The target is a DUF2220 domain-containing protein from Actinomycetes.

Target sequence: MPAHPSRIHFTYLDPDYRASGARIHDSATVGDAFTPPYEPHIVIISENKDTAIHFPPLPGGIAVEGDGFGGKTAAAFDWLTGARHLLYWGDIDAHGFEILNGWRDDGVLVTSILMDQDTYEAYEPFGTSTDRNGKLLKADAPKALAHLTDAERVVYENLLSPALPGHRRIEQERIPLHDAHAAVLRAVAASGLAIEAVPSRR

Starting minibinder: NEFKERLEKVLEKAKESGDDDDEEIAEMLDELEYFIKQYDYGMKQYEKAKEDDDDDDGSEYYEELLEEAKEVIEEMMLEIEKKLQ

Modelled complex:
């Protein structure tokens, strides 16, 4: 038995599976012999639990509840870490980028969605400058987050800048689920179109 | 229909390649098949939204998704066709 048996919670998004009448909300414990009822083409890790639970139907999709720095637990599941498209969606705030960095540090190699500058600008008017406990979010020195992309790092550092004119936190719940569904499909398309050709001189 | 005919030709030509060194083509075909599945699902949702007289927003949403999916499929077919030449 692992010294730290934890579990993940997830929701099946595949329309055919959902139409079958089977239960669509599930969990798996580290160390158990578990295989999902279909091999997911897309796994979305969403930090907001309700957003994962209510994510729109998506062929071949599974939405996983992020539960903060849950990367070590999630890394135990090959169907999750080996998914063709492994995406991450969290709040646009400094802590959200620290969590994203943590998932990658644990070996869960996610591509973030809806955590970019364009999303910040589009939804900033609906943001807040308090954390989940109501404390004021202030400027601070950025941490050395080794696993952010250059674009993600710019957003992260701007959120901590004393010069930031806008809000320091944009919650996932402020983004309509149709926009999130579209963002998933665009991210999958971008990754699929970026498949590099092996030299075809065979 | 013209779209579907082109797609069938690309899939048939790719299968005739039969080259085991085409692992990248196999990955591209797997993604193409996924986007075809997504397109088919979007079409079903579009038709459902059209049948519901009060769901204009749903119909418009799926119409946009279908256009985007078709563009992606067309780009994937082009890349596969280039690889097969």
């Amino acid at each position: 038995m692992p010294a730290h048996p934890s579990r993940i919670h997830f929701t099946y998004l595949d329309p055919d599976y959902r139409a079958s009448g089977a239960r669509i909300h599930d969990s798996a414990t580290v160390g158990d012999a578990f295989t999902p009822p279909y091999e997911p083409h897309i796994v979305i890790i969403s930090e907001n639990k309700d957003t994962a639970i209510h994510f729109p139907p998506l062929p071949g999709g599974i939405a996983v509840e992020g539960d903060g720095f849950g990367g070590k637990t999630a890394a135990a599941f090959d169907w999750l870490t080996g998914a063709r498209h492994l995406l991450y969606w969290g709040d646009i705030d400094a802590h959200g980028f620290e969590i994203l960095n943590g998932w990658r540090d644990d070996g869960v190699l996610v591509t973030s969605i809806l955590m970019d500058q364009d999303t910040y600008e589009a939804y900033e008017p609906f943001g807040t400058s308090t954390d989940r406990n109501g404390k004021l979010l202030k400027a601070d020195a950025p941490k050395a987050l080794a696993h952010l992309t250059d674009a993600e790092r710019v957003v992260y550092e701007n959120l901590l800048s004393p010069a930031l004119p806008g809000h320091r936190r944009i919650e996932q719940e402020r983004i309509p689920l149709h926009d999130a569904h579209a963002a998933v499909l665009r991210a999958v398309a971008a990754s699929g179109l970026a498949i590099e050709a092996v030299p075809s001189r065979r | 229909n013209e779209f579907k005919e082109r797609l069938e030709k690309v899939l048939e030509k790719a299968k005739e390649s039969g080259d085991d060194d085409d692992e990248e083509i196999a990955e591209m075909l797997d993604e193409l098949e996924y986007f075809i599945k997504q397109y088919d699902y979007g079409m079903k949702q579009y038709e459902k939204a059209k049948e519901d007289d009060d769901d204009d927003d749903g119909s418009e949403y799926y119409e946009e998704l279908l256009e985007e999916a078709k563009e992606v499929i067309e780009e994937m077919m082009l890349e596969i066709e280039k690889k097969l030449q």

All structures and binding outcomes here are computed, and none has been checked by experiment.

With E24K+E68I, the predicted interaction is reinforced. On binder helix 2, Glu24 lay against the target's Glu196, whereas Lys24 only grazes target Ile195 and Pro199. On helix 3, position 68 trades a salt bridge with target Arg186 for packing against Ala182 and Arg186. Separating two acids and adding a nonpolar contact could both help. Both substitutions are carried forward.

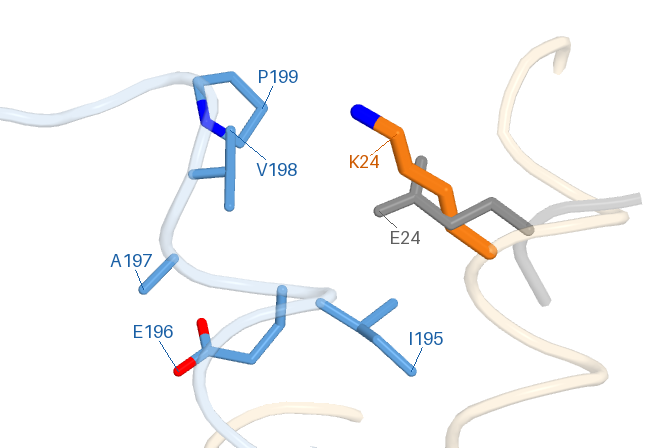
E24K near target Ile195, Glu196 and Pro199, with the old side chain gray, the new one orange and target residues blue. Throughout, dashed lines are the polar contacts of just the one model drawn; a bond that most other predictions lack is treated as absent in the text.

The Y61H+I68Q variant is expected to keep roughly the affinity of the best design so far. His61 loses tyrosine's contact with target Pro56 but still packs against His178 and hydrogen-bonds to His181. Gln68 moves from target Ala182 and Arg186 to Leu185. Both new side chains stay engaged, which may explain the tolerance, but neither is kept.

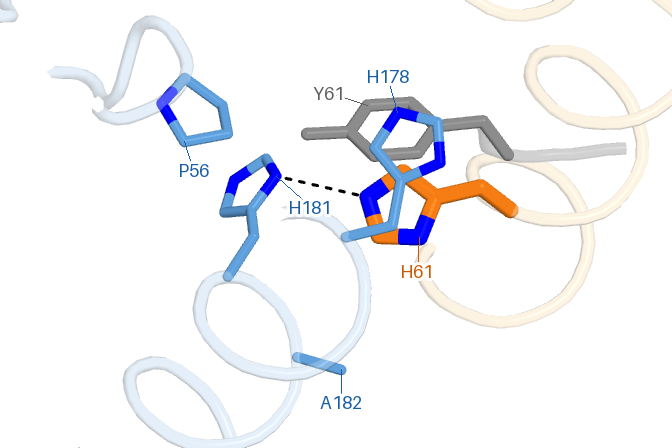
Y61H with target Pro56, His178, His181 and Ala182.

Against the best design so far, K24M+L65F ranks far lower for predicted binding. Met24 settles on target Glu196. Binder Leu65 fitted against target His181, Ala182 and Leu185, and Phe65 loses the Ala182 contact. A rigid ring may fit this helical surface poorly, although the lost charge at position 24 could also matter.

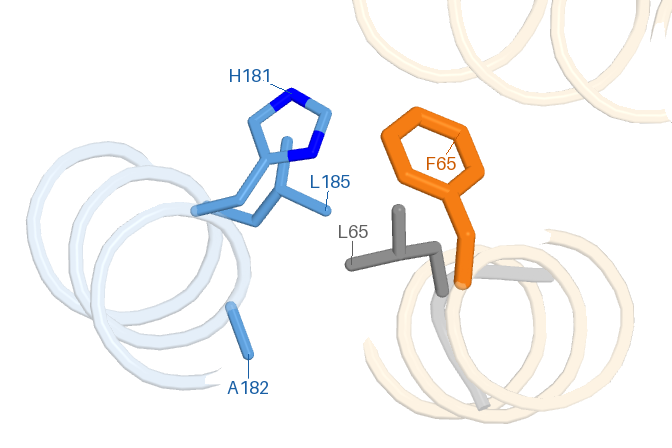
L65F with target His181, Ala182 and Leu185.

E79I+K83H is about equivalent in predicted binding and is set aside. Ile79 still packs against target Glu196, without the like-charge pairing of Glu79. Lys83 hardly reached that residue, and His83 has no lasting contact. Removing an apparent repulsion brings no net gain here, suggesting that this end of binder helix 3 contributes little.

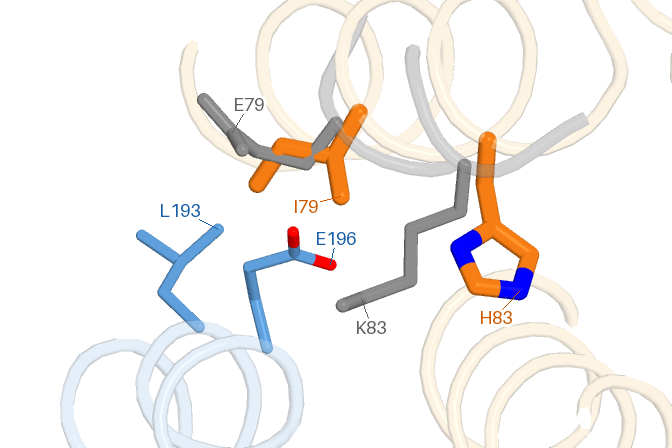
E79I+K83H near target Leu193 and Glu196.

The K24Q+E79Q pair leaves predicted affinity about where it was. Gln24 hydrogen-bonds to the target backbone at Ile195 and Val198. Gln79 does so at Leu193 while still touching Glu196. Bonds at the rim may be worth little because they replace bonds to water, and the best design so far stands.

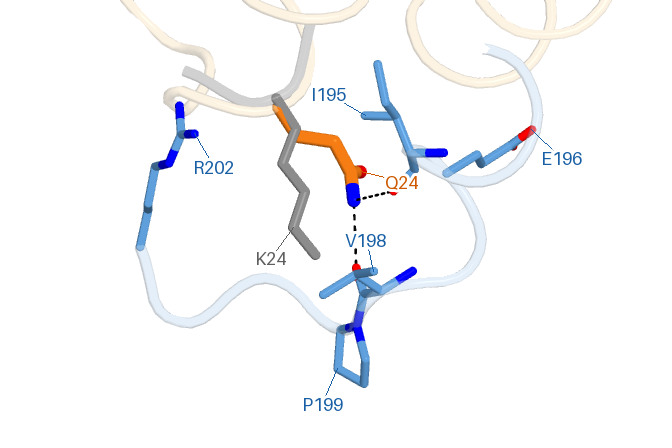
K24Q with target Ile195, Glu196, Val198 and Pro199.

With E27M+Q38V, the modelled interaction is essentially undisturbed. Met27 rests on target Ile195 as Glu27 did. The shorter Val38 keeps glutamine's contact with target Leu185 but no longer reaches Pro59. Extra hydrophobicity adds no new partner at either position, and the pair is not adopted.

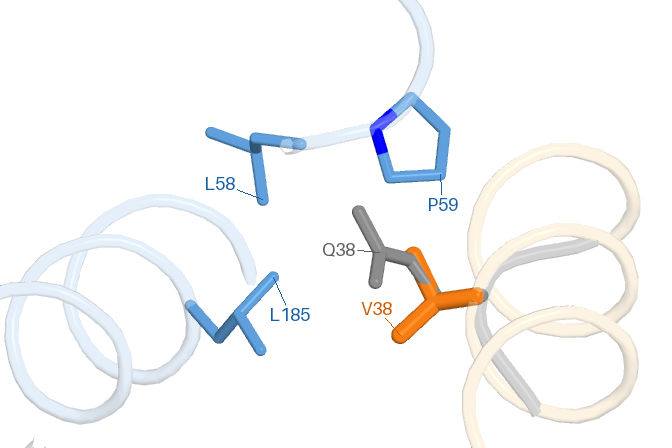
Q38V with target Leu58, Pro59 and Leu185.

The E31M+M76E variant is predicted to hold about the same affinity and is not retained. Binder Glu31 hydrogen-bonded to target His41 and His85 and formed a salt bridge with Arg84. Met31 gives these up and packs against Val188 and Ala189, so nonpolar contact may compensate for the polar network. Met76 only brushed target Gly192 and Leu193, leaving little to lose when Glu76 makes no steady contact.

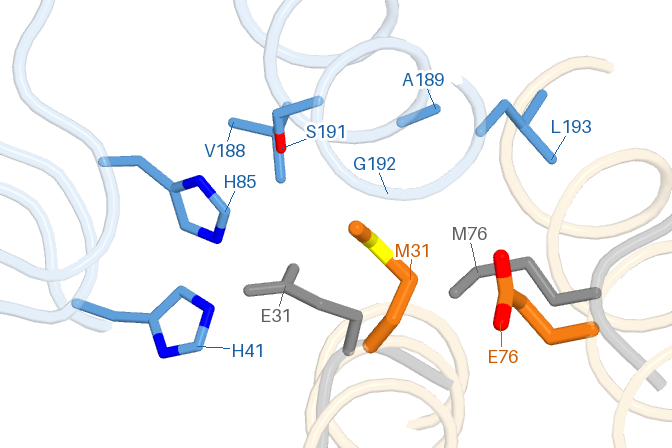
E31M+M76E near target His41, His85, Val188, Ala189, Gly192 and Leu193.

Q38W+Y61H ranks about level with the best design so far for predicted binding. Trp38 covers target Pro59 and Leu185, the same partners glutamine had. His61 again keeps its contacts with target His178 and His181 while losing Pro56. Position 38 seems to accept very different sizes without a clear preference, and the design stays as it is.

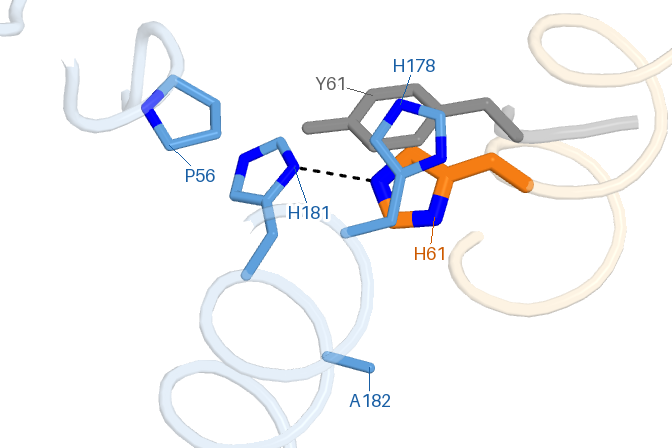
Y61H among target Pro56, His178, His181 and Ala182.

M28H+F35M also comes out roughly equivalent in predicted strength. Met28 lay on target Glu196, whereas His28 hydrogen-bonds to it and packs against Ile195. Met35 retains phenylalanine's contacts with target Leu185 and Val188 but loses Ala189. A flexible nonpolar chain appears able to stand in for the ring, though neither substitution is carried forward.

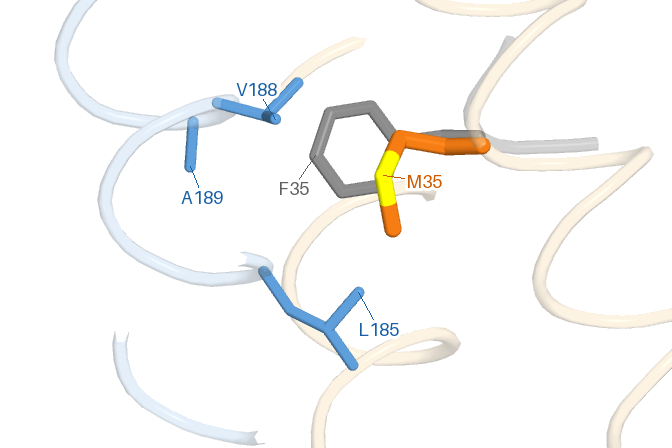
F35M with target Leu185, Val188 and Ala189.

The Y34F+V72L pair compromises predicted affinity. Without the hydroxyl, binder residue 34 loses its hydrogen bond to the backbone of target Pro59. The ring still packs against His41, Ile42 and Pro59 and adds Leu185 and Val188. Leu72 keeps valine's contact with target Ala189 and also reaches Leu185. The lost bond or crowding around Leu185 might be responsible, but the contacts do not settle it.

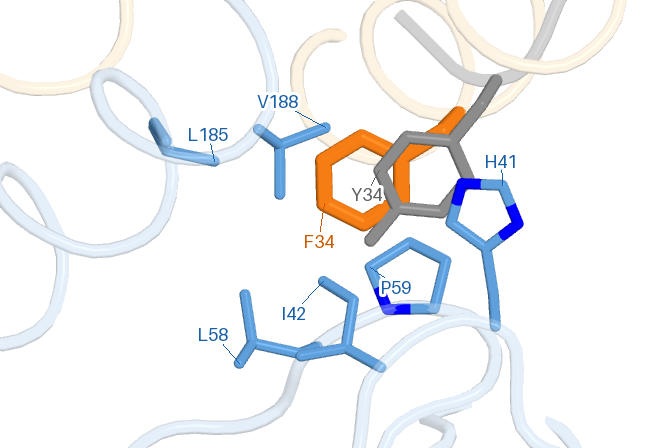
Y34F with target His41, Ile42, Leu58, Pro59, Leu185 and Val188.

With I68K+E79A, the predicted interaction is undermined. Binder Ile68 packed against target Ala182 and Arg186, but Lys68 finds no stable partner and may be repelled by the arginine. Ala79 loses contact with target Glu196. Since other replacements at 79 were tolerated, position 68 is the likelier cause.

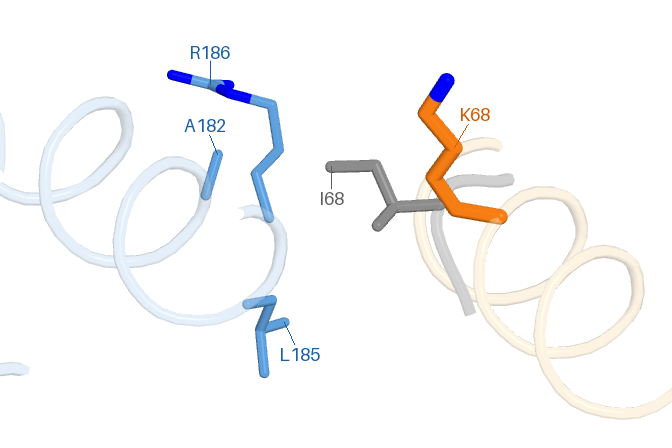
I68K with target Ala182, Leu185 and Arg186.

The K37S+I68A variant is expected to lose a great deal of affinity. Ser37 scarcely reaches target Pro59, on which Lys37 rested. Ala68 makes no steady contact, and binder Leu65 also loses its contact with target Ala182. Both substitutions shorten a side chain, probably leaving gaps in the packing, and their separate costs are unknown.

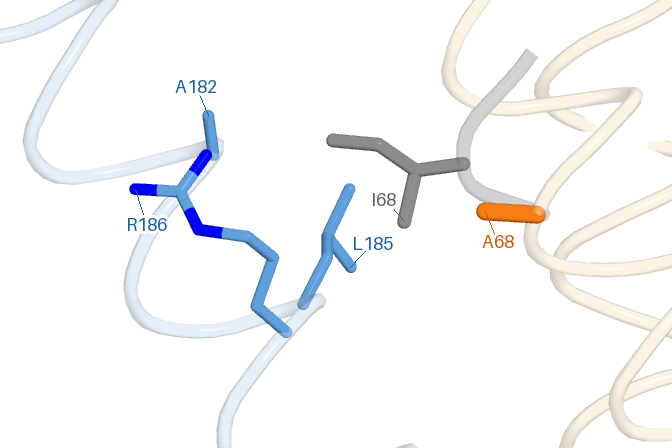
I68A with target Ala182, Leu185 and Arg186.

Against the best design so far, E31D+Y34F ranks higher for predicted binding. Asp31 keeps glutamate's hydrogen bonds to target His41 and His85 and its salt bridge with Arg84. Phe34 again gives up the bond to Pro59 and gains Leu185 and Val188, this time adding Leu58. The shorter acid may hold the same network with less flexibility while the ring sits more snugly. Y34F fared worse alongside V72L, so its partner evidently matters and it cannot take sole credit. Both substitutions are carried forward.

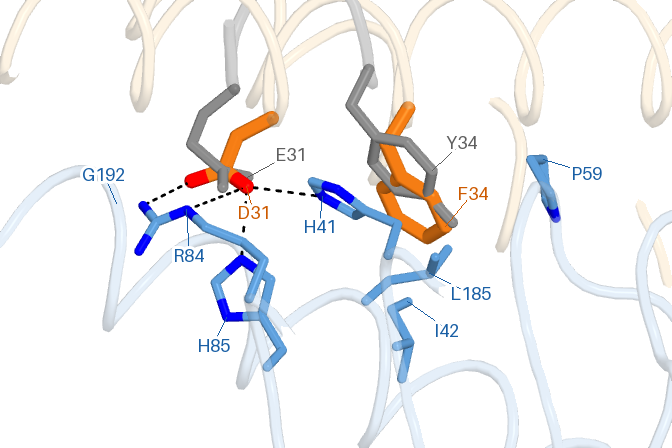
E31D+Y34F with target His41, Ile42, Pro59, Arg84, His85 and Leu185.

F35K+E64D is far weaker in predicted binding than the best design so far. Lys35 still touches target Val188 and Ala189 and hydrogen-bonds to the backbone of Val188 and Ser191, but loses phenylalanine's contact with Leu185. Asp64 gives up glutamate's hydrogen bond to target His178 and salt bridge with Arg186. The binder shifts, and its Phe34 and Gln38 also leave Leu185. A charge on the nonpolar patch and an acid too short to reach are both plausible causes.

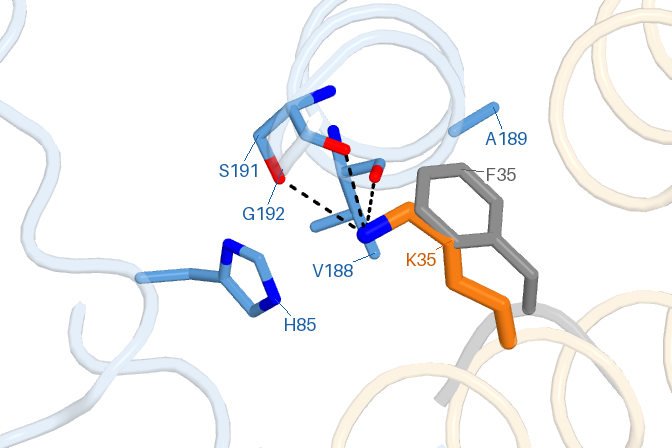
F35K near target Val188, Ala189 and Ser191, with the old binder laid onto the new pose.

The Y62W+V72L pair largely spares predicted affinity and is not adopted. Trp62 reaches target His181, where Tyr62 had no regular contact. Leu72 adds target Leu185 and Arg186 to Ala189. Meanwhile, binder Leu65 and Ile68 lose Ala182, and Glu64 loses its salt bridge, so the extra bulk seems to redistribute contacts without improving the fit.

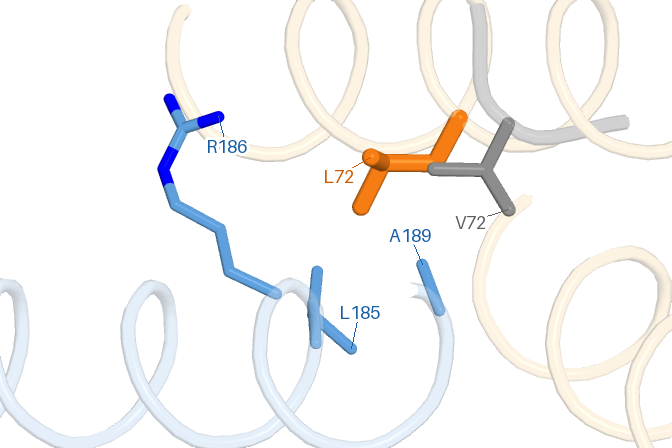
V72L with target Leu185, Arg186 and Ala189.

The best design overall carries E24K+E31D+Y34F+E68I. It ranks far above the start for predicted binding, and its interface is modelled with confidence.

Its sequence is: NEFKERLEKVLEKAKESGDDDDEKIAEMLDDLEFFIKQYDYGMKQYEKAKEDDDDDDGSEYYEELLEIAKEVIEEMMLEIEKKLQ

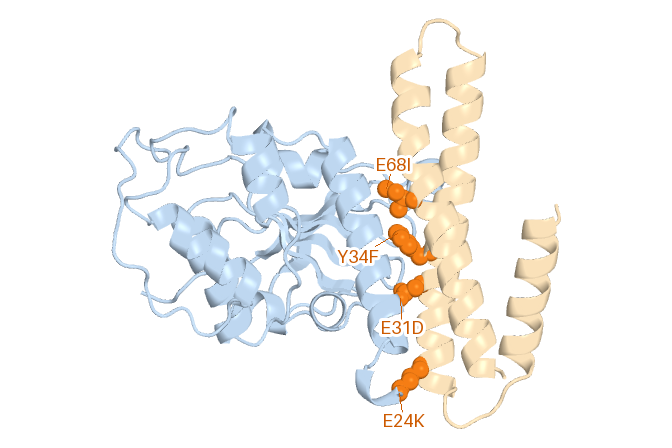
The final complex, with the target pale blue, the binder pale orange and side chains that differ from the start as orange spheres.

The predictions favor a nonpolar core on the target helix bearing Ala182, Leu185, Val188 and Ala189. Binder helix 2 supplies Phe34, which also spans the target's Ile42 and Pro59, and a large nonpolar residue at 35, either phenylalanine or methionine. Helix 3 supplies Leu65, Val72 and a medium-sized uncharged residue at 68, with glutamine tolerated in place of isoleucine.

Around that core, the favored design places Asp31 against target His41, Arg84 and His85, and Lys37 against Pro59. Tyrosine or histidine at 61 meets target His178 and His181, and Glu64 reaches His178 and Arg186. Binder positions 27, 28, 38, 76, 79 and 83 appear permissive.

The changes to avoid, each seen only as half of a pair, are chiefly lysine at 35 or 68, phenylalanine at 65, and shortened side chains at 37, 64 or 68. Extra hydrogen bonds at the rim or extra bulk over the core bring no dependable predicted gain.